# Reading a nanobody interface one mutation at a time

The target is methylated-DNA--[protein]-cysteine S-methyltransferase, a DNA repair protein, or possibly one domain of it: MTDFQQLCYQTLKARVPAGKVITYAGLAQLINHPKAHRAVGSAMNKNPFAPEVPCHRVVKSNGELGGFAQDIKIKIKRLQKEGVQVINNKIVDFKTKVVKTI

The starting binder is a 124-residue nanobody: EVQLVESGGGVVQPGGSLRLSCAASGFTLRFYFLYWYRQAAGIERELIAAISFEGEIKYVDSVKGRFTISRDNSENTMYLQMNSLRAEDTGLYYCARKLGVSFDRTRVSDMSSWGQGTLVTVSS

In silico complex, binder last:
């Protein structure tokens, strides 16, 4: 576990509530490492604290779900329970669901 | 390399005070849940105080009002101010780091890193 991973997990839990999503790049911006979106992706893949650290709420910049095929079914289930609809592997109403990172 | 180094232990009379330090290296202390434990001779380590990533603080009942946990992020150091010390406070005091995002799972085996301990002896 690295400081970067801990920062990702703590920030994700604190800033992205149920019913919202964030992009990999958005989370990287929020933790003041705006070029680190691949490292954020790696941190999400290594998350040993799901679902308390809600990595299922981290999506691609185009609103598509990322991750491995077996994890995508779990992501969809968790997102829909939280009121976030997913169709064809994409967040419905993405612009309103995504957390602003300014 | 992740390291935690405790200091500030010593011999003190009942009713006295000590301030323990936990200096961290190889990681940024403020990003983690941090804990103080103590161990009396022949007993398992017991949790006494914790501080969260956000600065929320918890104490066990036996030390509430007497001990104060704090941290100095610029020094990458956590502290335990111990006042009104009693003989039962005698023991080896450890700081510990936990991975995760909550105060849950506070067994000795749940900690990711430990210091070596600093001895506190309360005797007349």
């Amino acid at each position: 576990m690295t400081d970067f991973q801990q920062l990702c997990y703590q920030t994700l839990k604190a800033r992205v509530p149920a019913g919202k999503v964030i992009t990999y790049a958005g989370l990287a911006q929020l933790i003041n490492h705006p070029k680190a979106h691949r490292a954020v992706g790696s941190a999400m893949n290594k998350n040993p604290f799901a679902p308390e650290v809600p990595c299922h709420r981290v999506v691609k910049s185009n609103g598509e779900l990322g991750g491995f095929a077996q994890d995508i079914k779990i992501k969809i289930k968790r997102l829909q329970k939280e009121g976030v609809q997913v169709i064809n592997n994409k967040i419905v109403d993405f612009k309103t669901k995504v957390v602003k990172t300014i | 390399e992740v390291q935690l180094v405790e200091s500030g232990g010593g011999v003190v009379q009942p009713g006295g005070s000590l301030r323990l330090s936990c200096a961290a290296s190889g990681f940024t202390l403020r990003f983690y849940f941090l804990y103080w434990y103590r161990q009396a001779a022949g007993i398992e380590r017991e949790l006494i105080a914790a501080i969260s990533f956000e600065g929320e603080i918890k104490y066990v009942d036996s030390v509430k009002g007497r001990f104060t946990i704090s941290r100095d992020n610029s020094e990458n150091t956590m502290y335990l101010q111990m006042n009104s010390l009693r003989a039962e406070d005698t023991g080896l005091y450890y700081c510990a780091r936990k991975l995760g995002v909550s105060f849950d799972r506070t067994r000795v085996s749940d900690m990711s890193s430990w210091g070596q301990g600093t001895l506190v002896t309360v005797s007349s």

Residues are numbered sequentially along each chain, without an antibody numbering scheme. The target site combines helical residues D3, Q6, L7, Y9, Q10 and K13 with loop residues M1, T2, F49, E52 and V53. The nanobody's first binding loop, CDR1, lies against target D3, Q6, L7 and Q10. CDR2 also reaches Q10, while CDR3 spans the helical surface and the loops.

All structures and binding effects here come from computation, and none is measured in an experiment. Each mutant is built on and compared with the reference, the best design so far, which is initially the starting nanobody.

1. F27I replaces a CDR1 phenylalanine that only grazes target D3. Predicted affinity falls, and the mutant has no reliable bound pose. So slight a contact hardly explains this, but the ring may help shape CDR1.

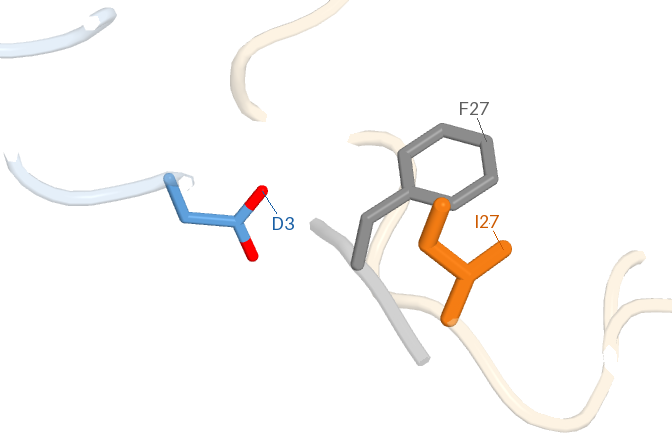
F27I near target D3, with the old side chain in gray, the new one in orange and target residues in blue. Here and below, any dashes link polar atoms that lie close in one sampled model; the discussion ignores those that don't recur across predictions.

2. Y32T changes a CDR1 tyrosine that hydrogen bonds to target D3 and rests against Q6. Computed binding goes down. The new contacts are uncertain, but threonine probably holds its hydroxyl too close to the backbone to do the same job.

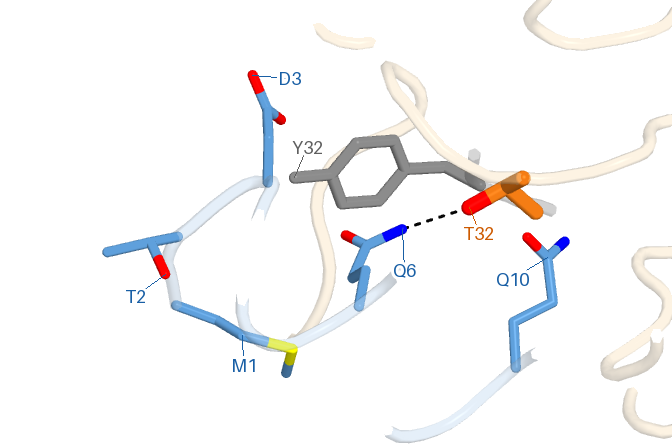
Y32T with target M1, T2, D3, Q6 and Q10.

3. S102P puts proline in place of a CDR3 serine that hydrogen bonds to target E52. The mutation is predicted to be deleterious, and no dependable pose emerges. Proline has neither a hydroxyl nor a backbone NH to donate, and its ring may distort the loop.

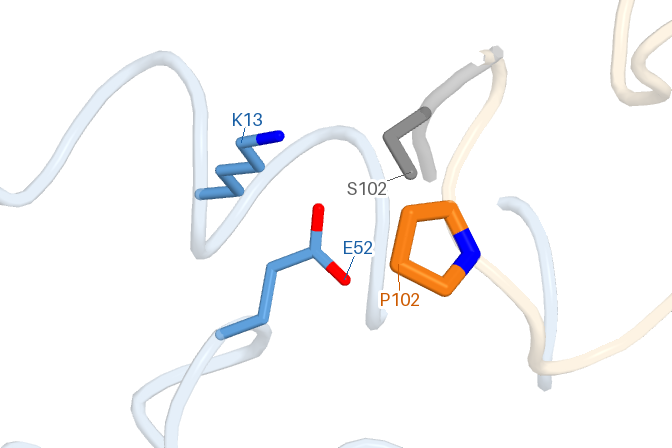
S102P laid onto the reference pose, beside target K13 and E52.

4. G100P alters the CDR3 glycine whose backbone hydrogen bonds to target Q6 and Q10. Predicted affinity decreases. The complex is poorly defined, perhaps because proline cannot take the backbone shape that glycine adopts.

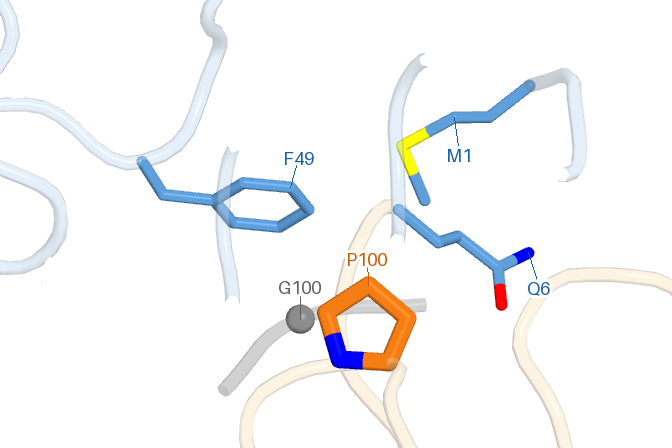
G100P with target M1, Q6 and F49.

5. Y32N swaps the binder tyrosine touching target D3 and Q6 for a small amide. Predicted affinity is lower, with no trustworthy placement of the nanobody. Like threonine, asparagine can hydrogen bond, so the missing ingredients are likely the ring's reach and packing surface.

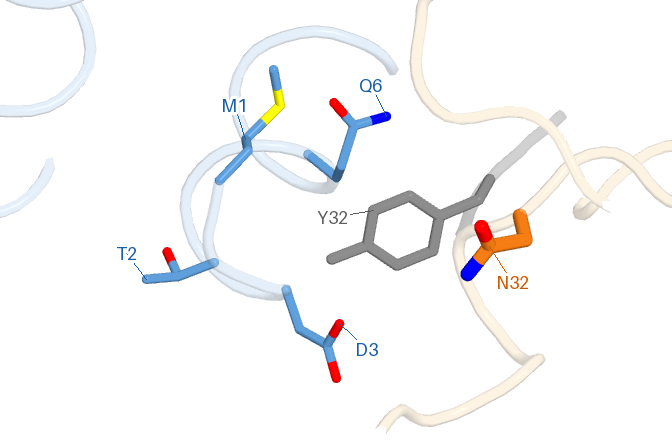
Y32N with target M1, T2, D3 and Q6.

6. G100V adds a branched side chain where the CDR3 backbone meets target Q6 and Q10. Computed binding goes down, and valine's contacts cannot be assigned. A backbone this near the helix may leave little room for a side chain.

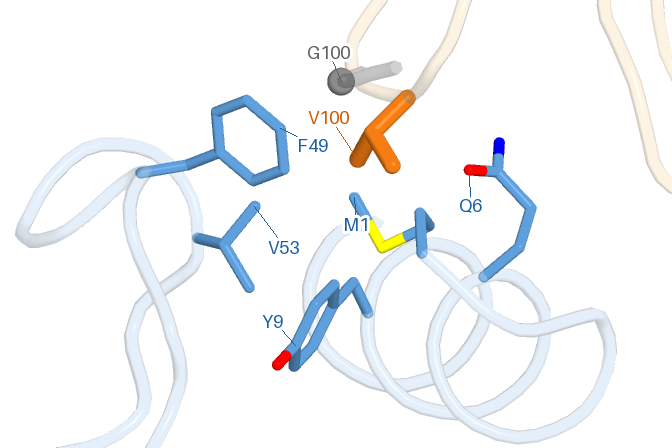
G100V among target M1, Q6, Y9, F49 and V53.

7. V101H replaces the CDR3 valine that nestles among target Y9, Q10, K13, E52 and V53, with its backbone hydrogen bonded to K13. Predicted affinity falls. No clear pose results, and histidine is plausibly too large and polar for this niche.

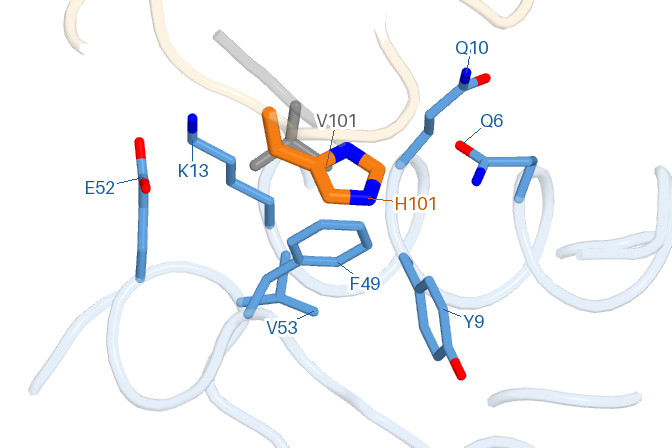
V101H among target Q6, Y9, Q10, K13, F49, E52 and V53.

8. G100L puts leucine at the binder glycine that bonds to target Q6 and Q10. This is predicted to be deleterious and leaves the binding geometry unsettled. Proline, valine and leucine all trail glycine, suggesting that its small size or backbone freedom matters.

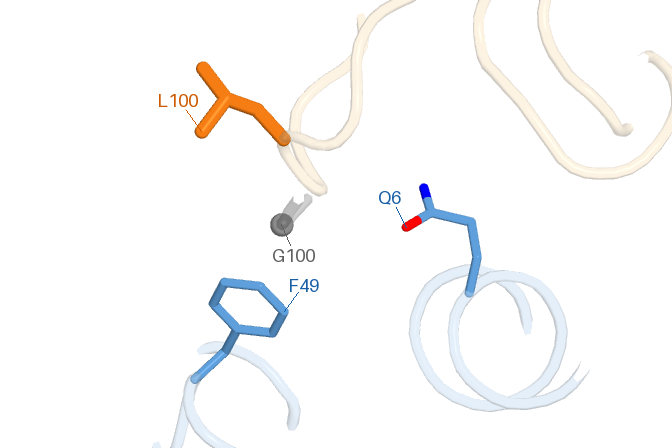
G100L beside target Q6 and F49.

9. V101L lengthens the binder side chain lodged between the target helix and loop residues E52 and V53. Predicted affinity decreases, and the mutant cannot be placed with confidence. Leucine is also hydrophobic, so shape is the likelier problem.

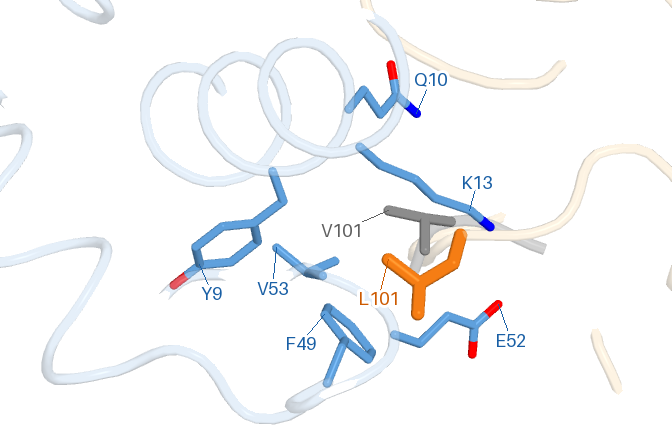
V101L with target Y9, Q10, K13, F49, E52 and V53.

10. F53T removes the CDR2 ring that lies against target Q10. Computed binding goes down. The new arrangement is uncertain, but threonine probably cannot cover the glutamine as a broad aromatic face can.

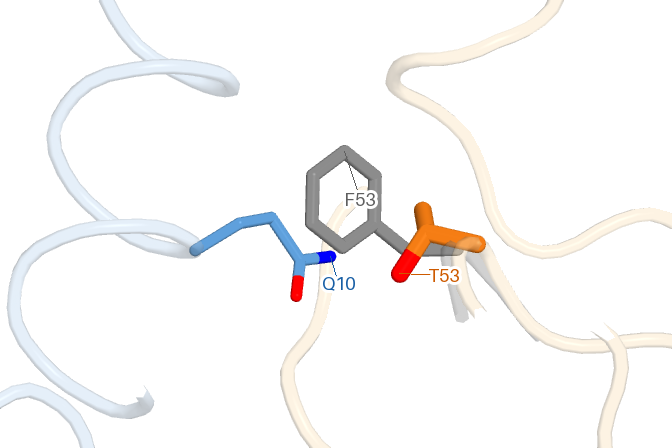
F53T overlaid on the reference pose, next to target Q10.

11. V101I adds one carbon to the binder valine contacting target Y9, Q10, K13, E52 and V53. Predicted affinity is lower, with no convincing pose. Isoleucine keeps valine's branch at the beta carbon, next to the backbone, so this points to a tight size limit.

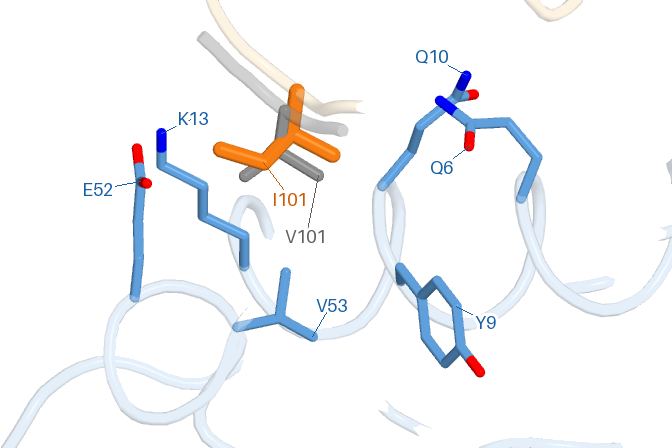
V101I with target Q6, Y9, Q10, K13, E52 and V53.

12. V101N brings an amide of roughly valine's size to the same niche by target Y9 and V53. Predicted affinity falls, and the contacts are unresolved. Taken together, the substitutions here suggest a need for both compact shape and a nonpolar surface.

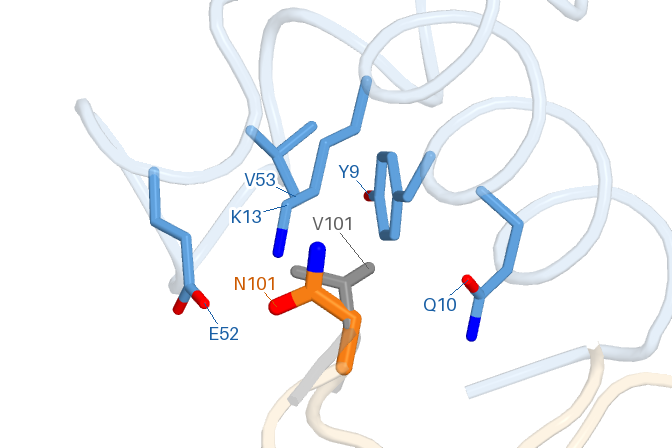
V101N laid onto the reference pose, among target Y9, Q10, K13, E52 and V53.

13. F27N puts a polar residue at the CDR1 position that just brushes target D3. Computed binding goes down, again without a reliable complex. Neither isoleucine nor asparagine stands in for phenylalanine, consistent with a structural role for the ring.

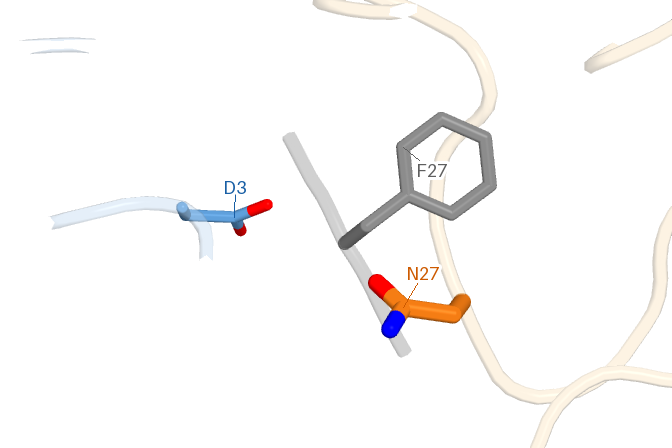
F27N near target D3.

14. S102G strips the side chain from the binder serine bonded to target E52. The change is predicted to be deleterious, and the pose is uncertain. Glycine loosens a backbone while proline constrains it, so either may upset the shape of CDR3.

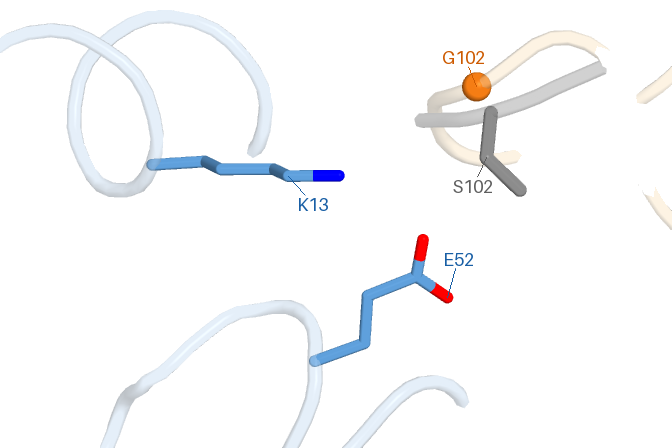
S102G beside target K13 and E52.

15. L99I moves the branch point of a CDR3 side chain that touches target M1. Predicted affinity rises, and this mutant becomes the reference. I99 keeps the M1 contact and adds target F49, while the hydrogen bonds from binder G100 to target Q10 and binder S102 to target E52 disappear. The added packing, or a loop shape favored by beta branching, may outweigh those losses.

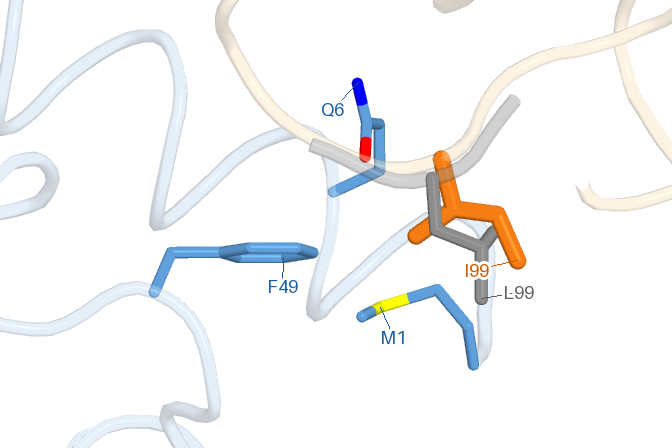
L99I with target M1, Q6 and F49.

16. Y32N is now made alongside I99, where the binder tyrosine hydrogen bonds to the backbone and side chain of target D3 and packs against D3 and Q6. Predicted affinity falls sharply, so Y32 stays. No credible pose remains, and asparagine again seems too short to replace the ring and its hydroxyl.

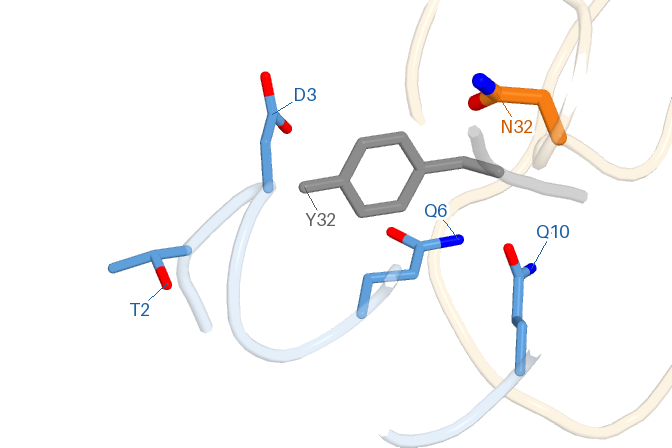
Y32N with target T2, D3, Q6 and Q10.

17. F31I replaces a CDR1 phenylalanine that leans on target D3 and hydrogen bonds through its backbone to Q6. Computed binding goes up, making F31I/L99I the reference. I31 preserves those interactions and also packs against Q6, suggesting that the smaller, branched side chain sits more snugly on the helix.

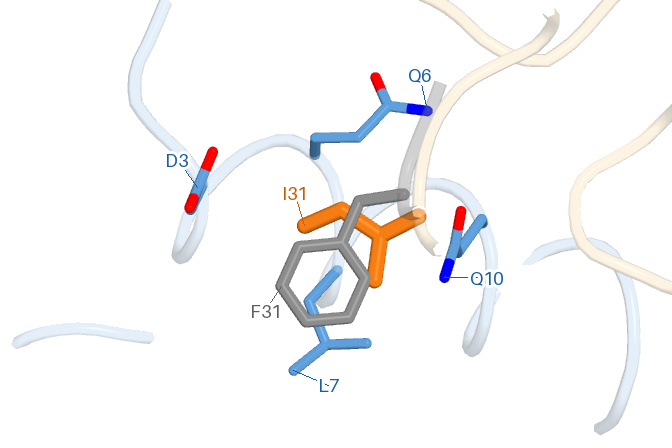
F31I with target D3, Q6, L7 and Q10.

18. I99T puts a smaller, more polar residue at the binder position touching target M1 and F49. Predicted affinity increases, and the mutation is kept. T99 retains M1 but gives up F49, while the backbone of binder I31 gains a hydrogen bond to target Q10. The F49 contact thus looks dispensable. Beta branching, shared by isoleucine and threonine, may be what helps, and the smaller threonine may let the nanobody settle against the helix.

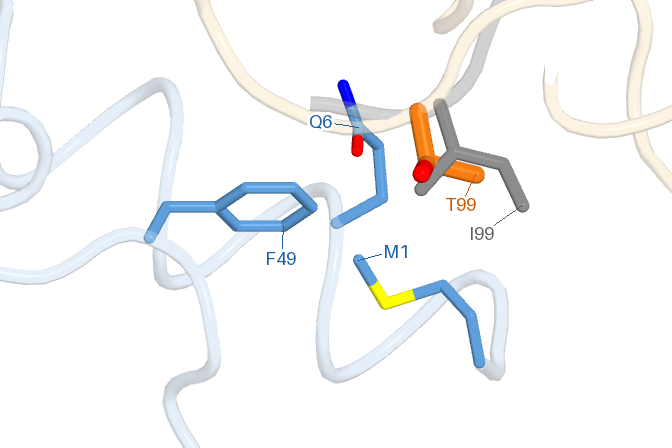
I99T with target M1, Q6 and F49.

The best design of the series is F31I/L99T relative to the start: EVQLVESGGGVVQPGGSLRLSCAASGFTLRIYFLYWYRQAAGIERELIAAISFEGEIKYVDSVKGRFTISRDNSENTMYLQMNSLRAEDTGLYYCARKTGVSFDRTRVSDMSSWGQGTLVTVSS

Its predicted affinity is far higher than the starting nanobody's, though confidence in the modelled interface is only moderate.

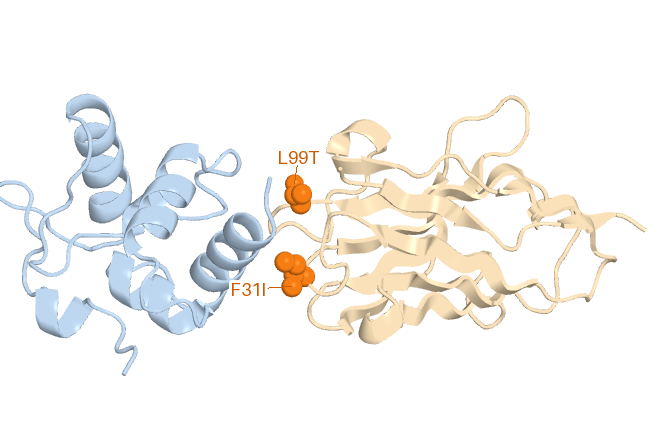
The whole final complex, with the target in pale blue, the binder in pale orange and the side chains that differ from the start as orange spheres.

What does this target want from a binder? The predictions favor hydrogen bonds along its polar helix, backed by close packing. Binder T28 and Y32 engage target D3, the backbones of I31 and G100 engage Q6, and the I31 backbone also reaches Q10. Binder F53 covers Q10, and V101 fits between the helix and target E52 and V53.

On the binder, the preferred side chains are tyrosine at 32, phenylalanine at 27 and 53, and compact beta-branched residues at 31, 99 and 101: isoleucine, threonine and valine, respectively. Glycine is favored at 100 and serine at 102, although the serine's bond to target E52 is absent from the final model. The predictions argue against shrinking the aromatics at 27, 32 and 53, adding bulk at 100, making 101 larger or polar, and placing proline or glycine at 102.